# Reading a minibinder interface through its mutants

The target, a DUF4145 domain-containing protein from Leucobacter: MTEVTWSPPSMVQADTEYLPEKIAGFYQEAHDAFSIGAFRAVLLLSRSVIEATAKVNNASGKTLVNKIDSLHEEGLIRPGTKKVAHALRILGNDMAHGDLSESPTPIDAEDVLKLVRMVLDDVYVGEAMTADILARRGKAAD

The starting binder, 92 residues long: GEEEYEKKLKELMEEIKSLEKMVKENSGSENVYQLVVMFDMLANAYQKLKKQGGDNPINEELFDELKSYLKHIEDMLKKLQFNDLVGDDDDQ

In silico complex, binder last:
Amino acid sequence: MTEVTWSPPSMVQADTEYLPEKIAGFYQEAHDAFSIGAFRAVLLLSRSVIEATAKVNNASGKTLVNKIDSLHEEGLIRPGTKKVAHALRILGNDMAHGDLSESPTPIDAEDVLKLVRMVLDDVYVGEAMTADILARRGKAAD
Amino acid sequence: GEEEYEKKLKELMEEIKSLEKMVKENSGSENVYQLVVMFDMLANAYQKLKKQGGDNPINEELFDELKSYLKHIEDMLKKLQFNDLVGDDDDQ
């Protein structure tokens, strides 16, 4: 009796270009959790990526609420991305407070990873990618 | 049967306590990811057993205790993930 699905799970590869090494590591771990069906872990890891991103970028405030608001006030994320970051905070906040909510669906977890990507794009990728393009075209001078 | 259910419930309690100890002692701290995944697995087992027999008053008290352990573990894991990611124990 053989189950062909029990080879090591396929790793969902995170795009980590332009991310700081530790942020990239936790982002990859969230994808690893998704690959093995640990969808509650995806939400917890995704919340931790957002919080660490805020702290590394000197967001002020004691709570994640205030840190996310600080990122927006400092111009690091757009208003739409601020709403996304707050949604991620809420989704990752209640795993054990209530009745230990049912595990999220694969669709929920996938959507959470996409929402994390939007925050990381605003904070890290967009500016770095733009600078990279300008440097290749010789526009960094003048 | 009912004896097998109670055995599974006791086994779950022991697994949750073991995870709590591993998180408190920071055993395998370079493997915080593994601890988070173990938490997810135990939370799923908790939900499954609660659906099967959580309405019995004796079981209800035990489920409250299990939830309290899992909540404590979750709080500790959030701190471990944050400290591991930023490498700073100053955040109080």

All structures and binding outcomes here are computed by a prediction model, and none is measured experimentally.

The target's site combines a helical surface, including A33, R40, A41, L44, L45 and S48, with a loop around L100. The binder meets it with helix 2, which carries Y33, D40 and Q47, and helix 3, which carries L70, E74 and F82. Each mutant is made from the running best and compared with it. Mutated positions always belong to the binder.

## E to Q at position 74, Q to M at position 81

Q: True or false: this mutant is predicted to bind less tightly than the starting design.

A: False; it is predicted to bind far more tightly. On helix 3, Q81 hydrogen-bonds to target S48, whereas M81 lies against target L44 and L45, a natural setting for a flexible nonpolar side chain. Q74 trades the glutamate's hydrogen bond to the backbone of target A96 for backbone bonds to target M95 and G98. The pose also shifts, so neither mutation can take sole credit. Both carry forward in the new running best.

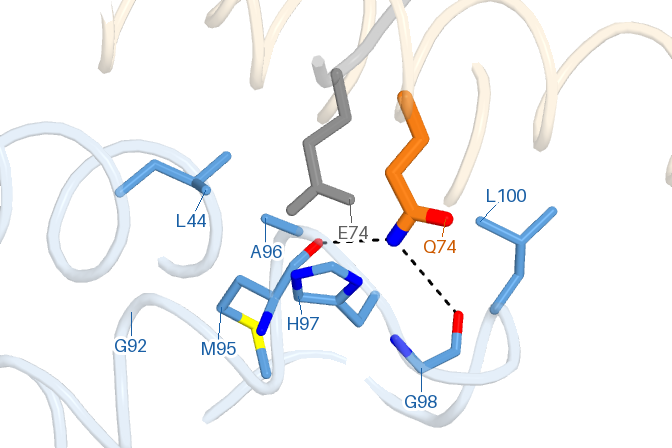
E to Q at position 74 near target M95, A96 and G98, with the old side chain gray, the new one orange and target residues blue. Throughout, dashed lines are the polar contacts of just the one model drawn; the discussion ignores those that don't recur across predictions.

## F to A at position 39, D to E at position 84, G to M at position 87

Q: Would these mutations be expected to help or hurt the interaction?

A: Hurt, badly, and the model cannot place the binder reliably. In the running best, F39 on helix 2 touches target L100, D84 only grazes target K55, and loop residue G87 has no lasting contact. Losing the aromatic ring is a plausible cause, though untested alone.

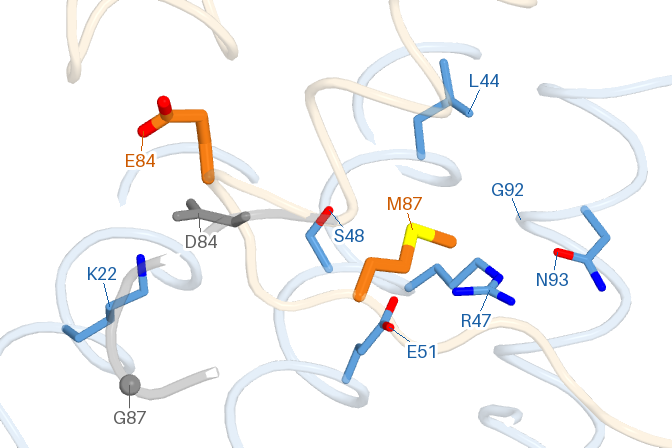
G to M at position 87 and D to E at position 84, overlaid on the earlier pose with target K22, R47 and E51.

## L to S at position 70, D to S at position 88

Q: True or false: these mutations change predicted binding very little.

A: False; predicted binding deteriorates. S70 still touches target L100, but a small polar group probably covers it less well than leucine does. Loop position 88 has no stable contact either way. The pose moves, costing binder D40 its salt bridge and binder N44 its hydrogen bond, both with target R40.

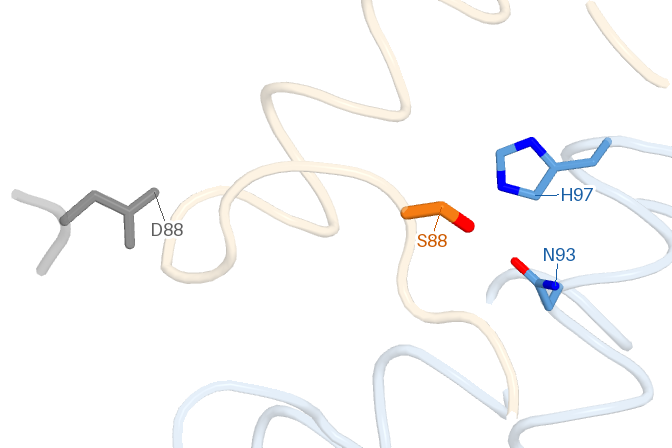
D to S at position 88 near target N93 and H97, with the old binder overlaid on the new pose.

## Y to L at position 33, D to T at position 40

Q: For predicted binding, is this an upgrade or a downgrade?

A: A large downgrade, with no dependable pose. Binder Y33 normally spreads across target E29, D32, A33 and L45. Binder D40 hydrogen-bonds to the backbone of target F39, R40 and A41, where a helix begins and exposed amide groups suit a carboxylate. Either loss could be responsible.

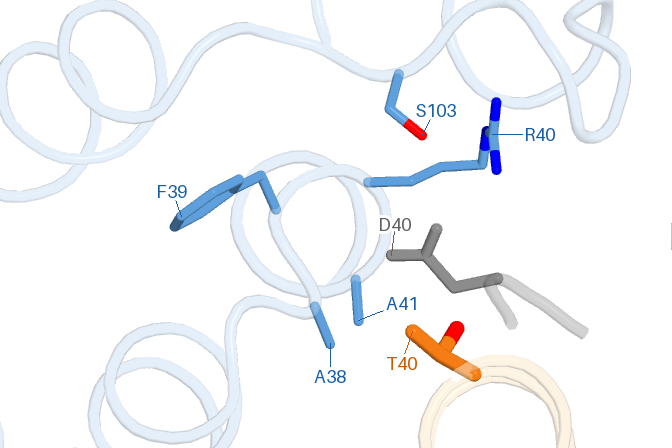
D to T at position 40 beside target F39, R40 and A41.

## F to L at position 39, Q to N at position 74, D to E at position 91

Q: True or false: this mutant is predicted to bind less tightly than the running best.

A: True, by a wide margin, and its placement is uncertain. Leucine removes the ring that meets target L100, and asparagine shortens the side chain that reaches the backbone of target M95 and G98. Binder D91 only brushes target K62, making it a less obvious suspect.

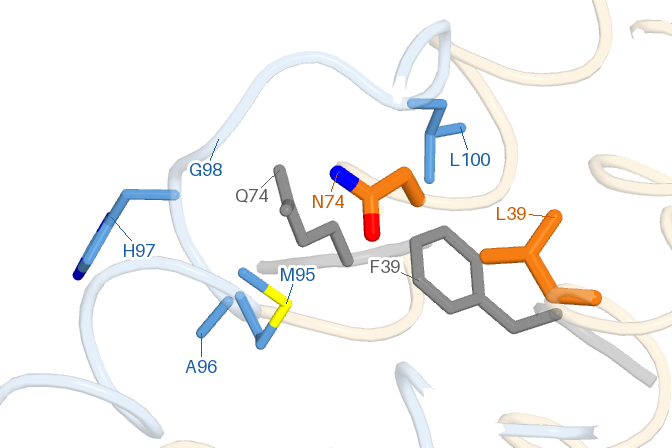
Q to N at position 74 and F to L at position 39, with target M95, G98 and L100.

## Y to Q at position 46, K to Q at position 67, Q to N at position 74

Q: Would these mutations help or hurt in the prediction?

A: Hurt, considerably. Q46 hardly reaches target L100, which the tyrosine rests against, and Q67 loses the lysine's salt bridge to target D99. N74 bonds to the backbone of target A96 in place of M95 and G98. The pose shifts, and the combined loosening around this loop may explain the result.

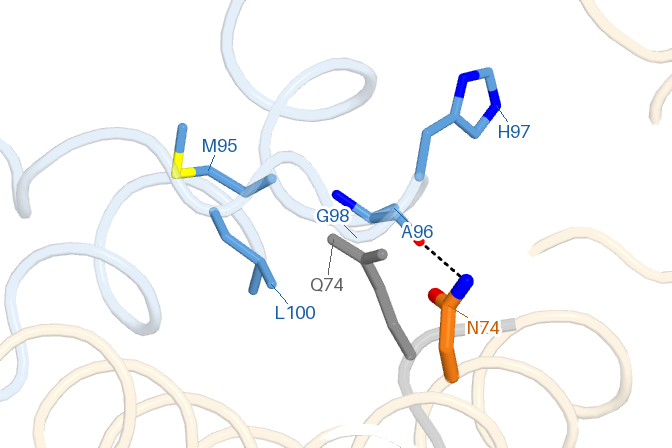
Q to N at position 74 beside target M95, A96 and G98.

## K to Y at position 50, Q to E at position 74, L to H at position 80

Q: True or false: predicted binding stays much as it is.

A: False; it is predicted to improve. Positions 50 and 80 make no consistent target contact before or after. The restored E74 gives up the glutamine's backbone bonds and sits against target L44. In the shifted pose, binder F39 moves from target L100 to R40 and L44, while binder D40 loses its salt bridge.

The contacts do not clearly explain the gain, but they show that Q74 is dispensable. All three mutations carry forward, alongside M81.

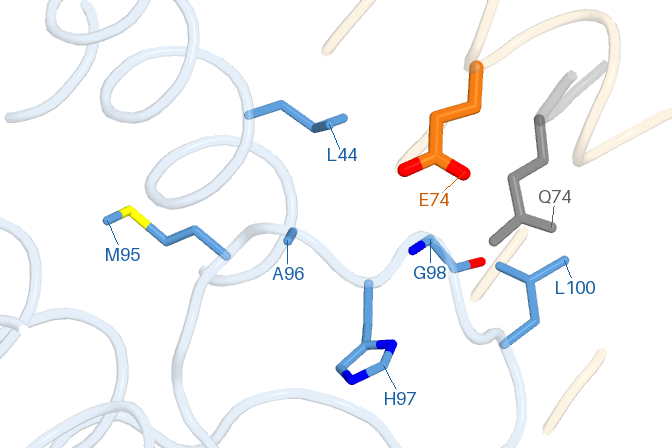
Q to E at position 74 with target L44, M95 and G98.

## Y to M at position 33, K to Y at position 78

Q: Does the model make this an upgrade or a downgrade?

A: A downgrade. M33 keeps contact with target E29, D32 and A33, but loses target L45 and the hydrogen bond to the A33 backbone. Y78 looks attractive, removing a positive charge near target R47 and hydrogen-bonding to target E51. The losses at position 33 may outweigh those gains.

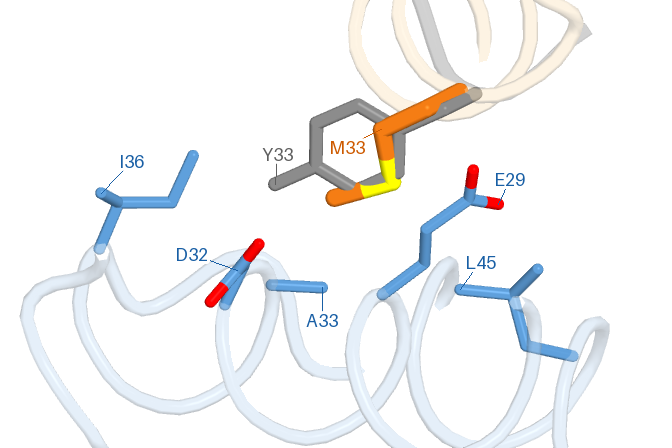
Y to M at position 33 among target E29, D32, A33 and L45.

## Y to L at position 33, L to V at position 70

Q: True or false: this mutant is expected to bind less tightly than the running best.

A: True; predicted binding is much weaker. Of the tyrosine's partners, L33 retains only target E29, and V70 no longer reaches target L100. Both replacements stay hydrophobic, which suggests that reach and shape matter too.

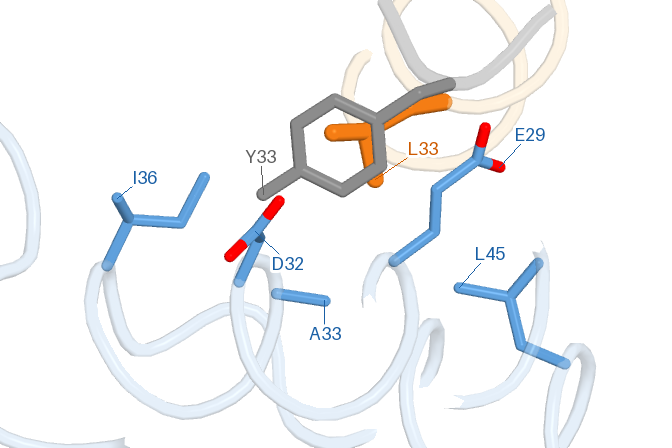
Y to L at position 33 near target E29, A33 and L45.

## D to I at position 40, Q to Y at position 47, F to N at position 82

Q: Would these mutations be expected to help or hurt?

A: Hurt, severely, leaving no trustworthy pose. An isoleucine side chain cannot accept the aspartate's hydrogen bonds. Tyrosine adds bulk where Q47 meets the target loop from L100 to S103, and asparagine removes the ring lying against target E51 and K55. Any of these could contribute.

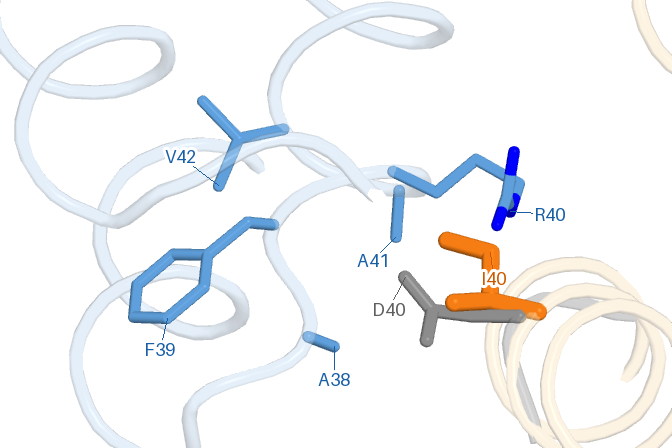
D to I at position 40, overlaid on the earlier pose beside target F39, R40 and A41.

## D to S at position 40, K to S at position 71

Q: True or false: these mutations make little difference to predicted binding.

A: False; the prediction deteriorates sharply. S40 keeps hydrogen bonds to the backbone of target R40 and A41 but loses the one to F39. Position 71 goes from a glancing contact to a hydrogen bond with the backbone of target A96, and the pose shifts. A neutral hydroxyl may cap the target helix less effectively than a carboxylate.

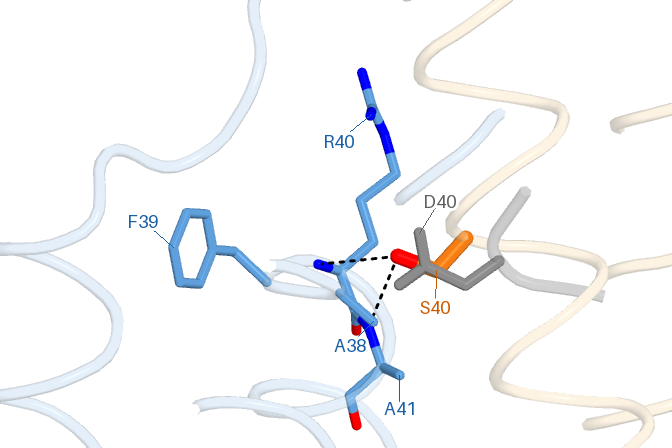
D to S at position 40 beside target F39, R40 and A41.

## A to S at position 43, N to K at position 44, L to R at position 70

Q: Is this a predicted upgrade or downgrade?

A: A steep downgrade. S43 preserves the alanine's contact with target R40, but K44 trades hydrogen bonds to target R40 and S103 for one to the backbone of target G37. R70 loses target L100 as the pose moves. Adding positive charge near an arginine and uncovering a leucine are both plausible penalties.

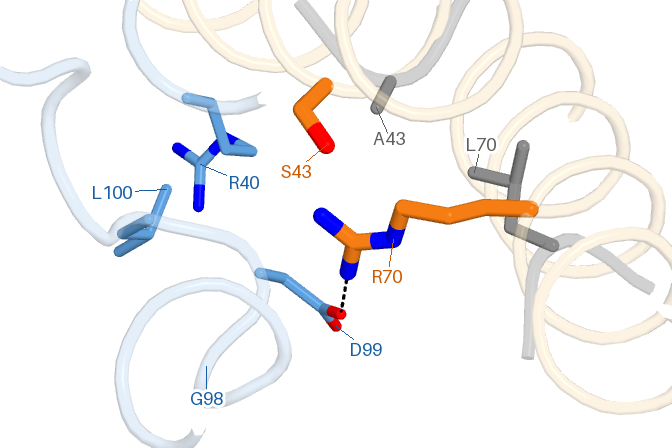
L to R at position 70 and A to S at position 43, with target R40, D99 and L100.

## V to I at position 37, E to D at position 74

Q: True or false: this mutant binds less tightly than the running best in the model.

A: True, much less tightly. I37 keeps target I36 and adds target A33, while the shorter D74 leaves target L44 for A96. The pose changes, and binder M81 loses target L45. These conservative substitutions may disturb the fit across the interface.

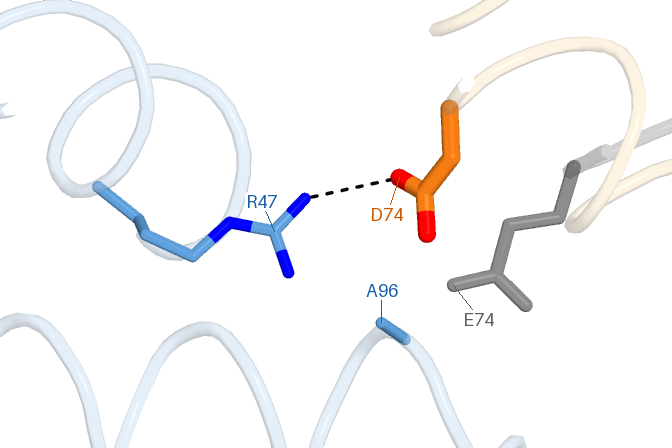
E to D at position 74 near target R47 and A96, with the old binder overlaid on the new pose.

## Q to G at position 47, K to G at position 67, D to N at position 90

Q: Would these mutations help or hurt predicted binding?

A: Neither, really, so the running best stands. G47 gives up hydrogen bonds to target L100, E102 and S103. G67 keeps only a faint touch on target L100, and N90 loses a marginal contact with target K55. Meanwhile, binder Y50 reaches target S101 and binder D84 pairs with target K22. Either these gains compensate, or the glutamine's bonds are worth less than they appear.

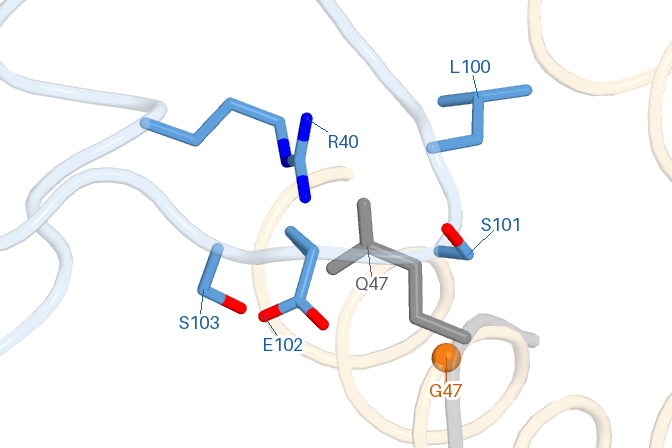
Q to G at position 47 beside target L100, S101, E102 and S103.

## Y to I at position 33, D to V at position 40

Q: True or false: predicted binding hardly changes.

A: False; it is predicted to deteriorate greatly, and no convincing pose emerges. Neither branched nonpolar side chain can reproduce the hydrogen bonds that Y33 and D40 make to the target backbone, a likely reason for the decline.

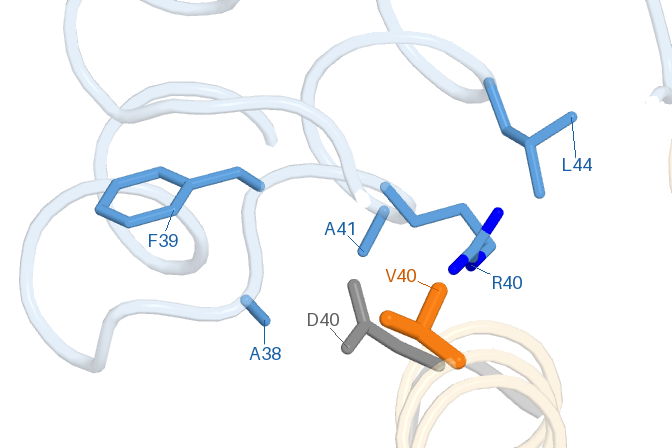
D to V at position 40, overlaid on the earlier pose with target F39, R40 and A41.

## D to F at position 40, K to L at position 78, F to W at position 82

Q: For expected binding, is this an upgrade or a downgrade?

A: A major downgrade, without a reliable placement. Phenylalanine brings bulk and no hydrogen-bond acceptor to the start of the target helix. Leucine removes the charge near target R47, and tryptophan enlarges the ring beside target E51 and K55. Position 40 is the likeliest culprit, given the earlier mutants there.

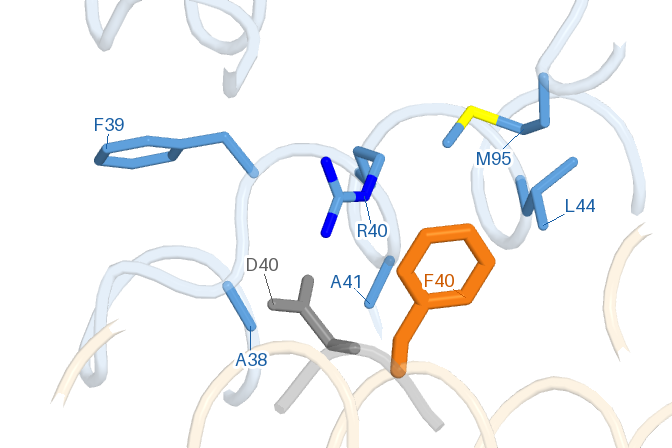
D to F at position 40 among target F39, R40, A41 and L44.

## D to E at position 40, L to V at position 70

Q: True or false: this mutant is predicted to bind less tightly than the running best.

A: True, and by a lot. E40 forms a salt bridge with target R40 but loses the bond to the backbone of target F39. V70 moves from target L100 to L44 in a shifted pose. Keeping the negative charge does not rescue this mutant, so aspartate's length may matter, although V70 could also be responsible.

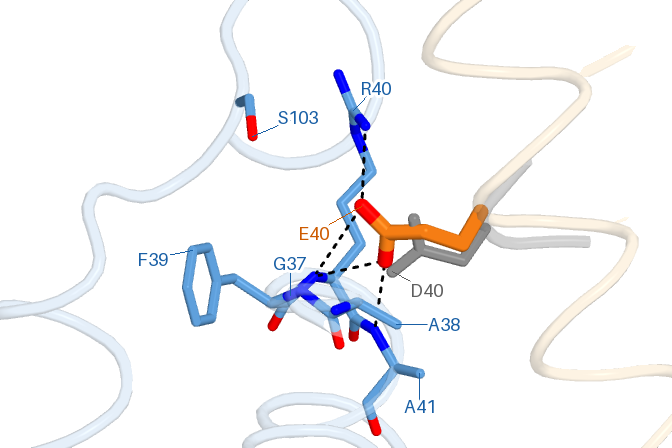
D to E at position 40 beside target F39, R40 and A41.

## Q to A at position 47, K to M at position 78

Q: Would these mutations be expected to help or hurt the interaction?

A: Help. K78 touches target L44 but holds a positive charge close to target R47. M78 offers similar reach without the charge and fits against target L44, R47 and S48. A47 gives up the glutamine's hydrogen bonds while still touching target S101 and E102, and binder Y50 gains target S101. Relief of repulsion is a reasonable inference, though neither mutation is tested alone. Both carry forward.

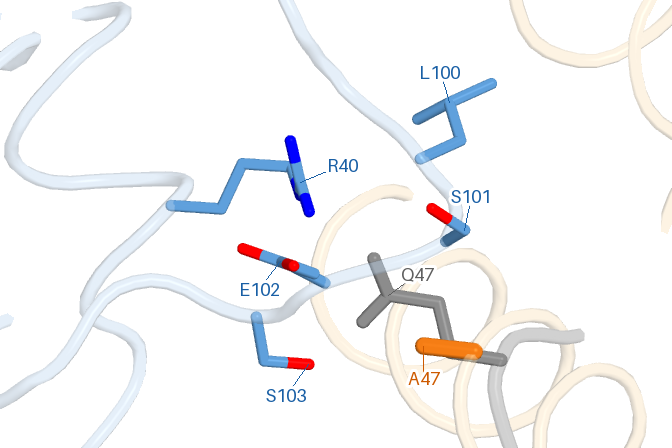
Q to A at position 47 beside target L100, S101, E102 and S103.

## F to L at position 82, L to A at position 85

Q: True or false: these mutations barely alter predicted binding.

A: False; predicted binding falls steeply and the pose becomes uncertain. In the running best, F82 covers target E51, A52 and K55, while L85 nestles among target K22, I23, F26, S48 and A52. Shrinking both probably leaves this end of helix 3 poorly anchored.

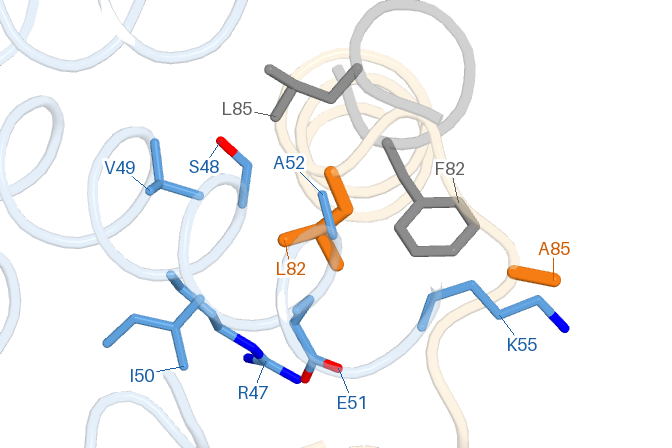
L to A at position 85 and F to L at position 82, overlaid on the earlier pose with target S48, E51, A52 and K55.

## The final design

The best design overall is the mutant that introduces A47 and M78: GEEEYEKKLKELMEEIKSLEKMVKENSGSENVYQLVVMFDMLANAYAKLYKQGGDNPINEELFDELKSYLKHIEDMLMKHMFNDLVGDDDDQ

It differs from the start by A47, Y50, M78, H80 and M81, with position 74 back at glutamate. Its modelled interface is confident, and its predicted binding is far better than the starting design's.

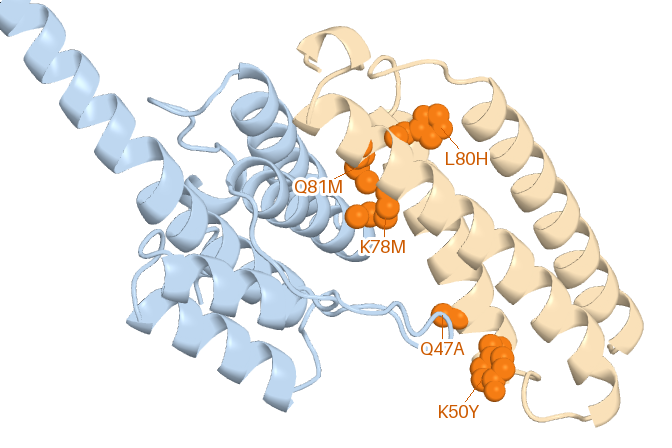
The final complex, with the target pale blue, the binder pale orange and the side chains that differ from the start as orange spheres.

## What this target wants

Every mutant combines mutations, so these preferences are inferred from patterns. On helix 2, the predictions favor tyrosine at position 33, spanning target E29, D32, A33 and L45, and aspartate at position 40, bonding to the backbone of target F39, R40 and A41. Every mutant that replaces either fares worse. They also favor keeping aromatic rings at positions 39 and 46 and asparagine at position 44, while position 47 can be small.

On helix 3, the predictions favor leucine at position 70 against target L100, and glutamate or glutamine at position 74 over their shorter relatives. Methionines at positions 78 and 81 suit the surface around target L44, and F82 and L85 supply nonpolar bulk near target A52.

Avoid shrinking those hydrophobic side chains, putting nonpolar groups at position 40 or placing positive charge beside target R40 and R47. In these predictions, a new salt bridge or hydrogen bond is no guarantee of tighter binding.